A leucine on the last helix of RuvC, the bacterial crossover junction endodeoxyribonuclease, stands out among the small alanines around it. That helix and a neighboring stretch of hydrophobic and charged side chains form the site for a 74-residue, three-helix minibinder. Every structure and binding effect described here comes from calculation, not experiment.

Target sequence: MDEVPTDLRVLGIDPGSAVTGYGIVVLRGQELTALEYGAWRLDVRLPLEERLRQLYEAIVALVAGYRPQEVAIEDFYVGHARAAVTIGQVRAMALLAAAQAGLPVSLYRPLEVKQAVVGYGLGDKAQVQEMVRALLRLETAPQPPDAADALAVAICHALKRMAQQALRRASGGRP

Starting binder: KKKFSRKEYKIAIILAIFSILFSILSDSGNFSPEDIELLRRAAEELIEAYREDGLDDDDEEFLRRYFERFLRRR

Predicted starting complex, target first:
């Protein structure tokens, strides 16, 4: 794992069967901010290949426009078999777009994302959407909820990068 | 259930990172005294980093007491 750049832009993707969330978080110094977020709604009345093409092109455009340096994707969604297959296809579009841009990808399971964003040391458990709002210092929770979930994936990645850097420093450079 | 104010986000981030550090070290299947010391030093690095980013003295004292009590239970 390389050192954290001065300004680290992380693209988070929350793959979904009907709605895919995206969020870009900037880690600058010790501060997290939201650069852009939203969601893509797939028109389920279109053929699957057209839905996937539109999604892929949207991800490519987002990457070209905002130039994230690292991509974080939620890896697993437990649900009905059809939904799981579609989520896998959506995830493949995000993986392909990242690969074409030469960007490193990290995969995070849903529980892993929740644990990172909620934290163990806060006492009361908060909803993911409220924690995303607080950590990014937003006025209100991001909408739609899928965008908040994608921002959570990006925050999870940024926090893990910060934790790994702190651990490296604490070990005196020892791996 | 308590919501964070905008002024408390630094504490929230530090605690989240500490939780991740604990998870990383405990996932090795063996949480040794060496791992505890490493976690303690990493917590100090986090506090130092945020001190230059405006962490006030009261928040710093709170975090130091929290980390000391958490780690002493080992």
């Amino acid at each position: 794992m390389d050192e954290v750049p001065t300004d680290l832009r992380v693209l988070g993707i929350d793959p979904g069967s009907a709605v895919t969330g995206y969020g870009i978080v900037v880690l600058r110094g010790q501060e997290l901010t939201a650069l852009e977020y939203g969601a893509w709604r797939l028109d389920v009345r279109l053929p699957l290949e057209e839905r996937l093409r539109q999604l892929y092109e949207a991800i490519v455009a987002l990457v070209a426009g905002y130039r994230p340096q690292e991509v974080a994707i939620e890896d697993f969604y437990v649900g009905h078999a059809r939904a799981a297959v579609t989520i896998g296809q959506v995830r493949a579009m995000a993986l392909l777009a990242a690969a074409q841009a030469g960007l490193p990808v990290s995969l995070y399971r849903p529980l892993e994302v929740k644990q990172a964003v909620v934290g163990y040391g806060l006492g009361d458990k908060a909803q993911v959407q409220e924690m995303v709002r607080a950590l990014l210092r937003l006025e209100t929770a991001p909408q739609p909820p899928d965008a908040a979930d994608a921002l959570a994936v990006a925050i999870c990645h940024a926090l893990k990068r910060m934790a790994q850097q702190a651990l490296r420093r604490a070990s005196g450079g020892r791996p | 259930k308590k919501k964070f104010s905008r002024k408390e986000y630094k504490i929230a981030i530090i605690l989240a990172i500490f939780s991740i550090l604990f998870s990383i070290l405990s996932d090795s299947g063996n949480f040794s005294p060496e791992d505890i010391e490493l976690l303690r030093r990493a917590a100090e690095e986090l506090i130092e980093a945020y001190r230059e980013d405006g962490l006030d003295d009261d928040d710093e004292e709170f975090l130091r007491r929290y980390f000391e009590r958490f780690l002493r239970r080992r």

The leucine is target Leu167, which the binder's first two helices both reach at the start. Each candidate is built from the current lead and compared with it.

## Candidate 1: position 3

Lys3Arg changes a residue in the binder's N-terminal loop that only grazes target Glu130. The change is predicted to be neutral, and the starting design stays. The arginine forms a salt bridge and a backbone hydrogen bond with target Glu139, but also approaches target Arg133, so attraction and repulsion may cancel.

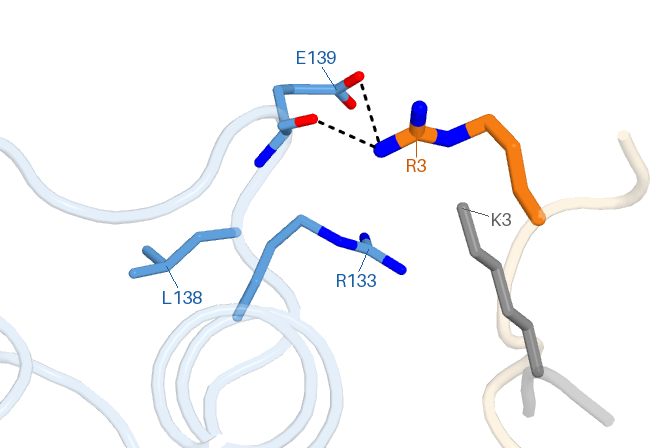
Lys3Arg near target Arg133 and Glu139, with the old binder overlaid on the new pose (old side chain gray, new orange, target blue). In every panel, a dashed line is a polar contact in that particular model; the discussion ignores those that don't recur across predictions.

## Candidate 2: positions 12 and 16

Ala12Ile/Ala16Ser replaces two alanines in helix 1, the first lightly touching target Leu122 and Leu135, the second target Ala116 and Leu159. Predicted affinity increases, and both changes are kept. Ile12 rests against target Tyr120, while Ser16 makes only glancing contacts. The larger hydrophobic side chain plausibly fills spare room, though the two changes cannot be credited separately.

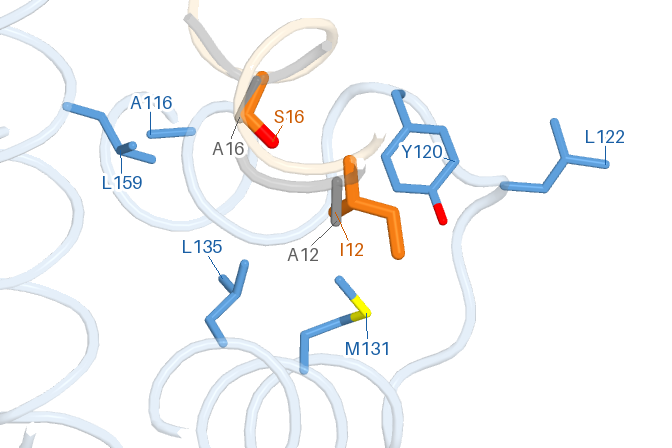
Ala12Ile/Ala16Ser among target Ala116, Tyr120, Leu122, Leu135 and Leu159.

## Candidate 3: position 42

Ala42His changes a helix 2 residue lying against target Ala166 and Leu167. The calculation strongly disfavors it, and the alanine stays. No reliable bound arrangement emerges, so there are no new contacts to read. The helices probably approach too closely here to admit a ring.

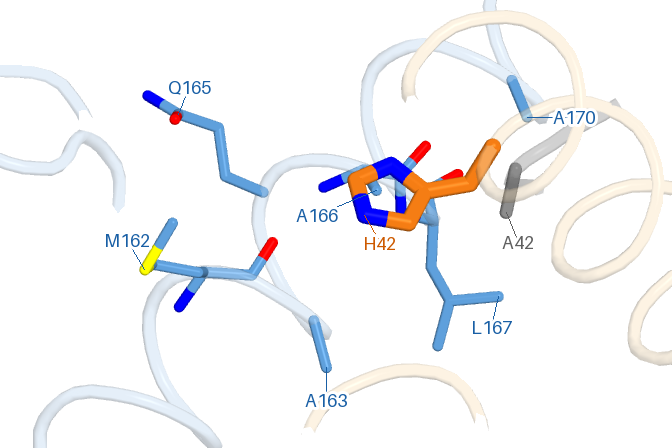
Ala42His overlaid on the earlier design's pose, near target Ala166 and Leu167.

## Candidate 4: position 9

Tyr9Val removes a helix 1 tyrosine that contacts target Glu31, Leu135 and Arg137 and hydrogen-bonds to the backbone of target Leu32 and Leu135. The predicted effect is positive, and Val9 joins the current lead. The valine retains just the Leu135 contact. Lost contacts do not explain a gain, but a compact side chain may let the helix seat more comfortably.

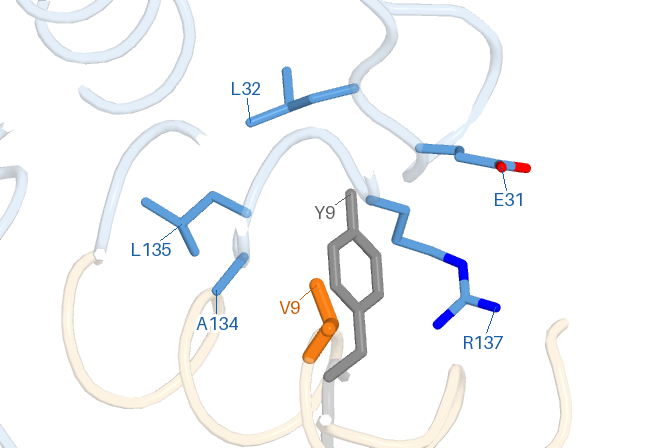
Tyr9Val with target Glu31, Leu32, Leu135 and Arg137.

## Candidate 5: position 21

Leu21Met alters the helix 1 residue that covers target Ala163 and Leu167. It is predicted to be beneficial and is carried forward. Methionine touches the same partners, so the difference may be one of fit: an unbranched, flexible chain can follow the shallow surface beside the target leucine.

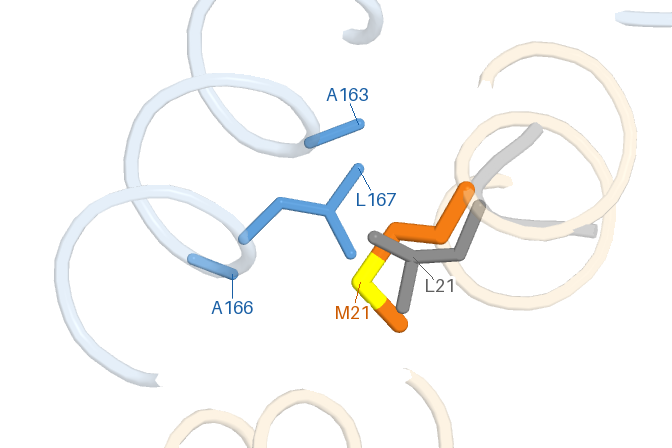
Leu21Met against target Ala163 and Leu167.

## Candidate 6: position 21 again

Met21Tyr puts an aromatic ring where methionine meets target Ala163 and Leu167. Predicted affinity decreases sharply, and methionine remains. The tyrosine hydrogen-bonds to the Ala163 backbone but loses Leu167, as do binder Ile24 and Leu25. The rigid ring seems to disrupt the hydrophobic cluster, a cost the hydrogen bond does not repay.

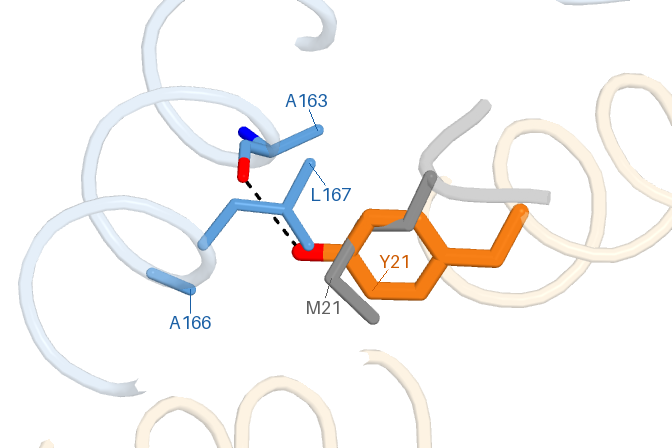
Met21Tyr beside target Ala163 and Leu167.

## Candidate 7: positions 1, 9, 13 and 70

In Lys1Asn/Val9Trp/Ile13Val/Phe70Val, the outgoing Val9 contacts target Leu135 and Arg137, and Ile13 contacts target Leu32 and Leu159. Lys1 brushes target Glu130 and Arg133, and Phe70 brushes target Tyr120. The predicted effect is strongly negative, and the set is dropped. Trp9 adds target Ala134, but Val13 hardly reaches the surface, and Asn1 and Val70 have no lasting contact. Bulk at 9 and lost packing at 13 are both plausible causes.

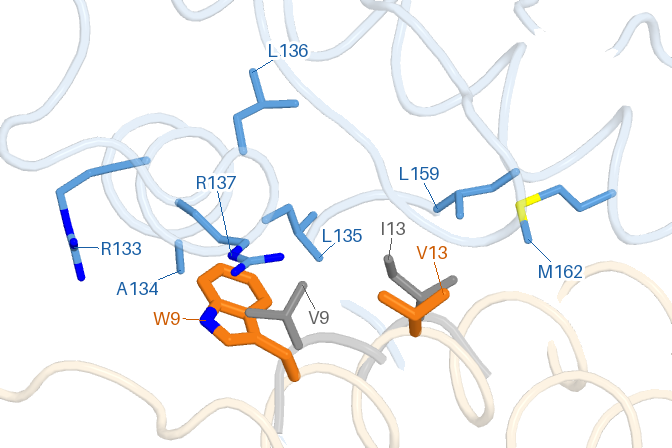
Val9Trp and Ile13Val near target Ala134, Leu135, Arg137 and Leu159.

## Candidate 8: positions 24, 41 and 66

Ile24Val/Arg41Glu/Tyr66Val changes an isoleucine lying on target Lys160 and Leu167, an arginine hydrogen-bonded to the backbone of target Ala170, and a tyrosine skimming target Tyr120. This candidate is heavily disfavored by the calculation and set aside. Val66 contacts Tyr120, but Val24 loses Lys160 and Glu41 loses the hydrogen bond. Glutamate cannot donate to a backbone carbonyl as arginine can, which may account for part of the loss.

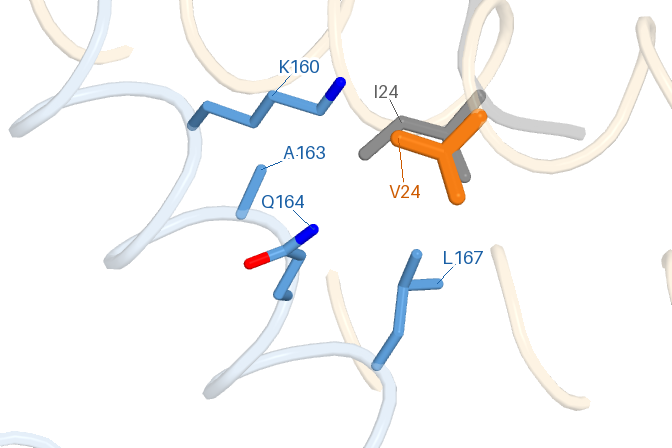
Ile24Val with target Lys160 and Leu167.

## Candidate 9: positions 38 and 45

Leu38Ile/Glu45Ser acts on helix 2, where Leu38 meets target Leu167, Ala170 and Ser171, and Glu45 lies along target Arg169 and Ala170. Predicted affinity is essentially unchanged, so the current lead stands. Ile38 keeps Ala170 and Ser171, and Ser45 no longer reaches the target. The surrendered contacts appear to be worth little.

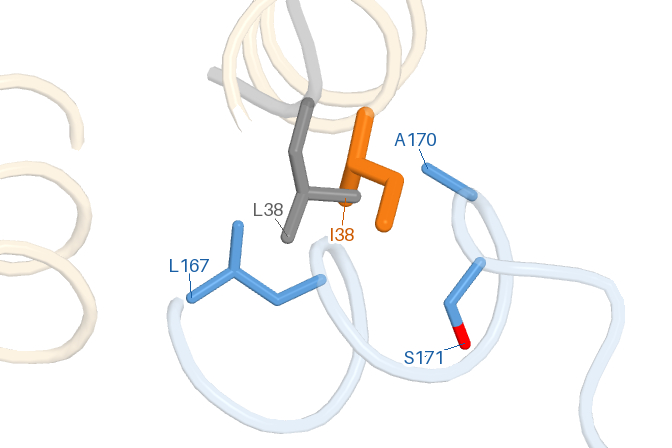
Leu38Ile near target Leu167, Ala170 and Ser171.

## Candidate 10: positions 21 and 45

Met21Thr/Glu45Phe shortens the residue on target Ala163 and Leu167 and places a ring at the one along target Arg169 and Ala170. The pair is predicted to be neutral and is not adopted. Thr21 retains only Leu167, while Phe45 keeps the glutamate's partners. Each may be tolerated, or new helix 2 contacts, such as binder Leu46 with target Ala166, may offset a loss at 21.

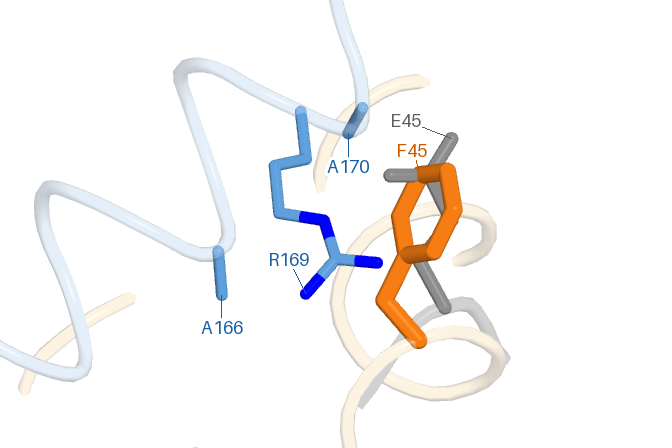
Glu45Phe beside target Arg169 and Ala170.

## Candidate 11: positions 6, 42 and 45

Arg6Phe/Ala42Ile/Glu45Tyr replaces an arginine that pairs with target Glu31 and sits near target Arg137, the alanine on target Ala166 and Leu167, and the glutamate along target Arg169 and Ala170. Predicted affinity decreases steeply, and none is kept. Phe6 touches Arg137 but cannot form the salt bridge, Ile42 trades Ala166 for Ala170, and Tyr45 only grazes Arg169. Given the histidine result, crowding at 42 is a likely contributor.

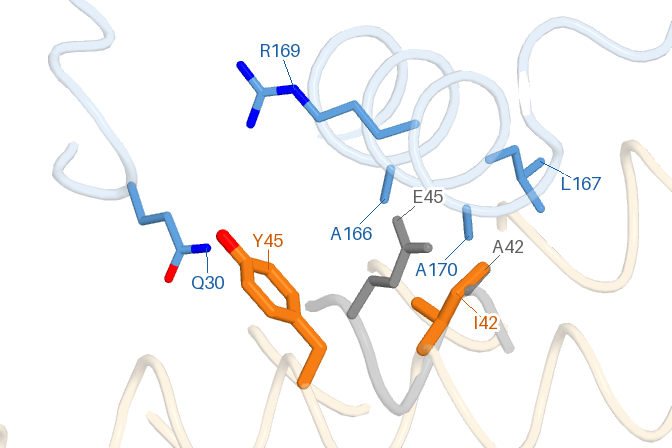
Ala42Ile and Glu45Tyr facing target Ala166, Leu167, Arg169 and Ala170.

## Candidate 12: positions 1, 5 and 45

Lys1Arg/Ser5Arg/Glu45Gln changes two loop residues that faintly touch the target, Lys1 at Glu130 and Arg133 and Ser5 at Arg137, plus the glutamate beside target Arg169 and Ala170. The predicted effect is negligible, leaving the current lead in place. Neither arginine finds a stable partner, and Gln45 contacts Ala170 alone. These positions look peripheral.

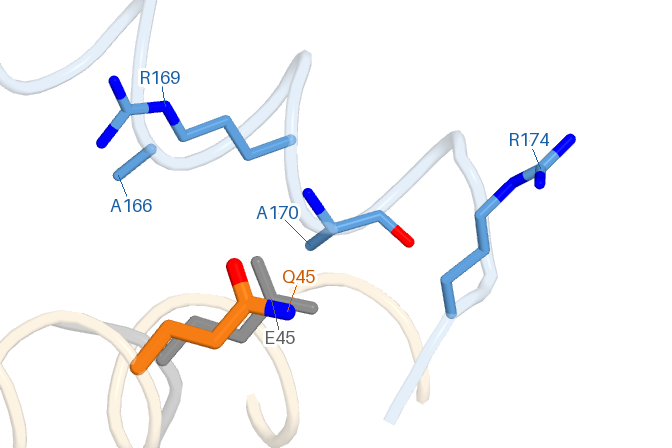
Glu45Gln near target Arg169 and Ala170.

## Candidate 13: positions 19 and 42

Ser19Leu/Ala42Met enlarges a serine touching target Tyr120 and the alanine against target Ala166 and Leu167. The combination is predicted to be deleterious and is discarded. Leu19 still meets Tyr120, and Met42 exchanges Leu167 for Ala170. The binder shifts, breaking the hydrogen bonds from its Arg41 and Tyr50 to the backbone of target Ala170 and Gln30. Methionine may act as a wedge, although Leu19 could contribute.

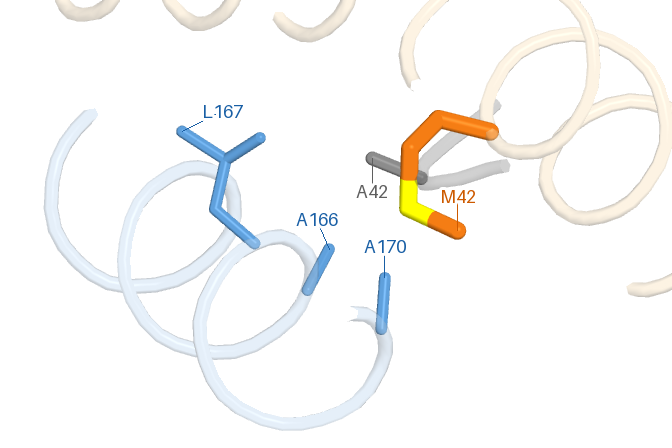
Ala42Met with target Ala166, Leu167 and Ala170.

## Candidate 14: positions 17, 60 and 62

Ile17Leu/Glu60Ala/Phe62Tyr changes an isoleucine set among target Leu159, Met162 and Ala163, and two helix 3 residues with no persistent target contact. The calculation favors it, and all three enter the current lead. Leu17 keeps the same partners, and binder Ile24 gains target Ala163 and Gln164. Leucine may seat helix 1 better, but Ala60 and Tyr62, still away from the target, could act through the binder's fold.

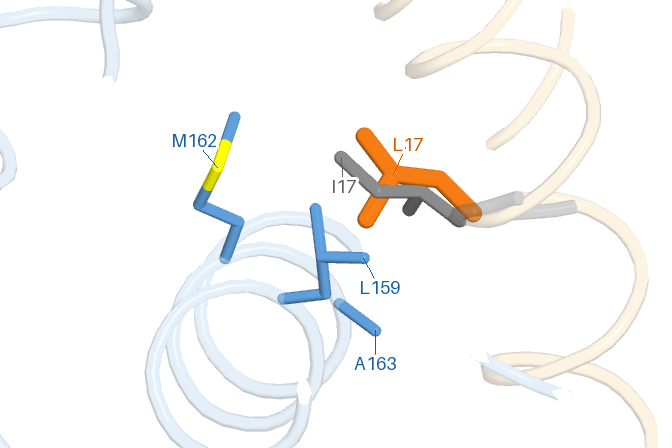
Ile17Leu among target Leu159, Met162 and Ala163.

## Candidate 15: positions 3, 4 and 38

Lys3Val/Phe4Tyr/Leu38Tyr replaces a lysine now close to target Arg137, a phenylalanine on target Leu122 and Ala134, and the leucine on target Ala170 and Ser171. Predicted affinity decreases, so the changes go no further. Val3 is out of contact, and Tyr4 adds target Met131 and a hydrogen bond to the Leu122 backbone. Tyr38 loses Ala170, perhaps because a ring fits that small residue's surroundings poorly, though its share of the effect is unknown.

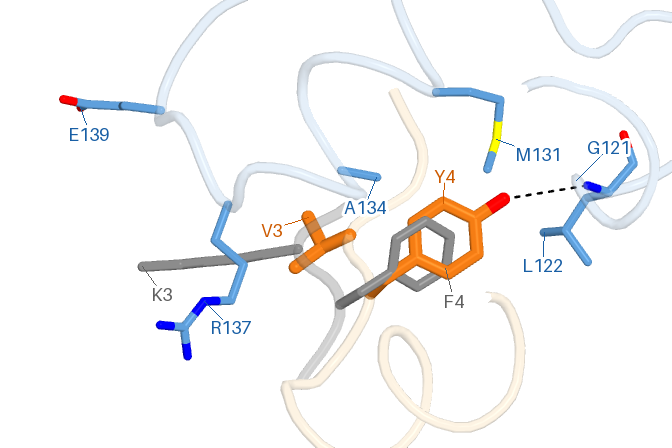
Phe4Tyr and Lys3Val near target Leu122, Met131, Ala134 and Arg137.

## Candidate 16: positions 25 and 38

Leu25Lys/Leu38Phe changes one leucine on target Leu167 and another on target Ala170 and Ser171. The predicted effect is large and negative, and both leucines stay. Lys25 scarcely touches Leu167, and Phe38, like the tyrosine, keeps only Ser171. A charged side chain is probably poor cover for the target leucine, and the ring may add to the cost.

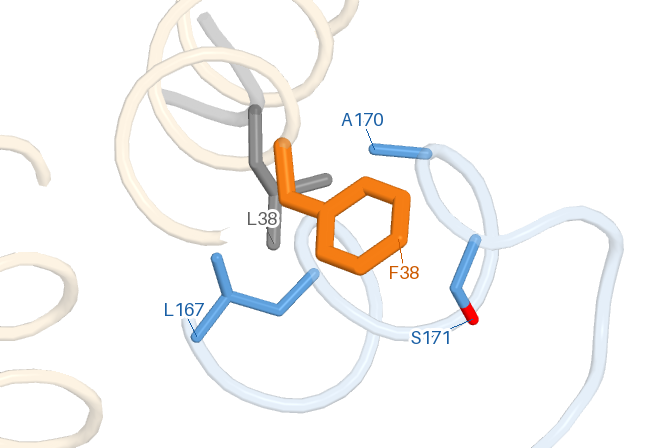
Leu38Phe beside target Leu167, Ala170 and Ser171.

## Candidate 17: positions 3, 6, 38 and 58

In Lys3Arg/Arg6Gln/Leu38Ile/Asp58Ala, the outgoing Lys3 and Arg6 both lie near target Arg137, with Arg6 also salt-bridged to target Glu31. Leu38 touches target Ala170 and Ser171, and Asp58 has no regular target partner. Predicted affinity increases, and all four are kept.

Arg3 now lies along target Glu130 and Arg133, Gln6 hydrogen-bonds to the backbone of target Ala134, and binder Phe4 settles against target Glu130 and Met131. Ile38 keeps Ala170, and Ala58 stays clear. Lys3Arg and Leu38Ile appeared earlier in neutral candidates, so relief of repulsion at position 6 is an attractive explanation, though it is not isolated.

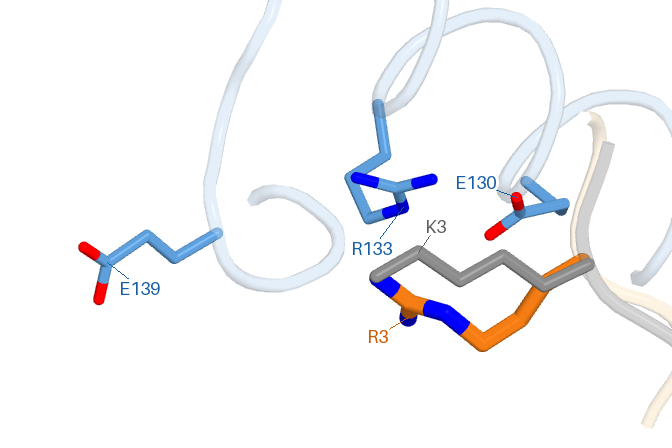
Lys3Arg near target Glu130, Arg133 and Glu139, with the old binder overlaid on the new pose.

## The resulting design

Candidate 17 is the best overall, with a confidently modelled interface and a large predicted gain over the start. It carries Lys3Arg/Arg6Gln/Tyr9Val/Ala12Ile/Ala16Ser/Ile17Leu/Leu21Met/Leu38Ile/Asp58Ala/Glu60Ala/Phe62Tyr.

Final binder: KKRFSQKEVKIIIILSLFSIMFSILSDSGNFSPEDIEILRRAAEELIEAYREDGLDDADAEYLRRYFERFLRRR

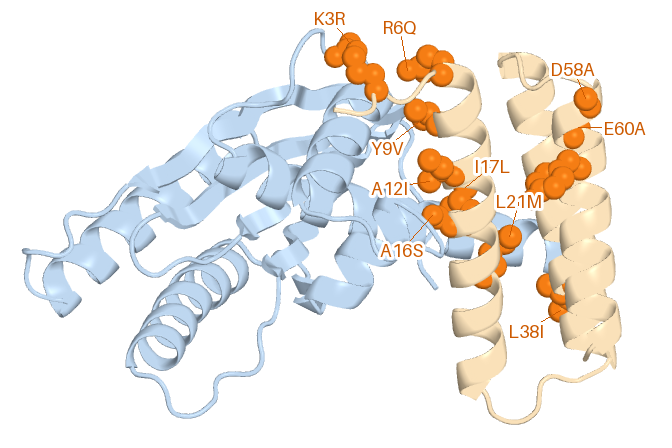
The final complex, target pale blue and binder pale orange, with side chains that differ from the start as orange spheres.

The predictions favor an aliphatic stripe along binder helix 1. Val9, Ile12 and Ile13 cover the patch around target Met131 and Leu135, Leu17 and Ile20 cover target Leu159 and Ala163, and Met21, Ile24 and Leu25 enclose target Leu167. The clearest individual preferences are valine over tyrosine at 9 and methionine over leucine or tyrosine at 21.

On helix 2, they favor alanine at 42, opposite target Ala166, and leucine or isoleucine at 38, while position 45 tolerates varied side chains. In the final model, binder Gln6, Ser16 and Arg41 hydrogen-bond to the backbone of target Ala134, Ala116 and Ala170, respectively.

The calculations argue against bulk at 42 and aromatic rings at 9 and 21. More tentatively, since these changes came in groups, they disfavor rings at 38, shorter side chains at 13 and 24, a charge at 25 and an acid at 41.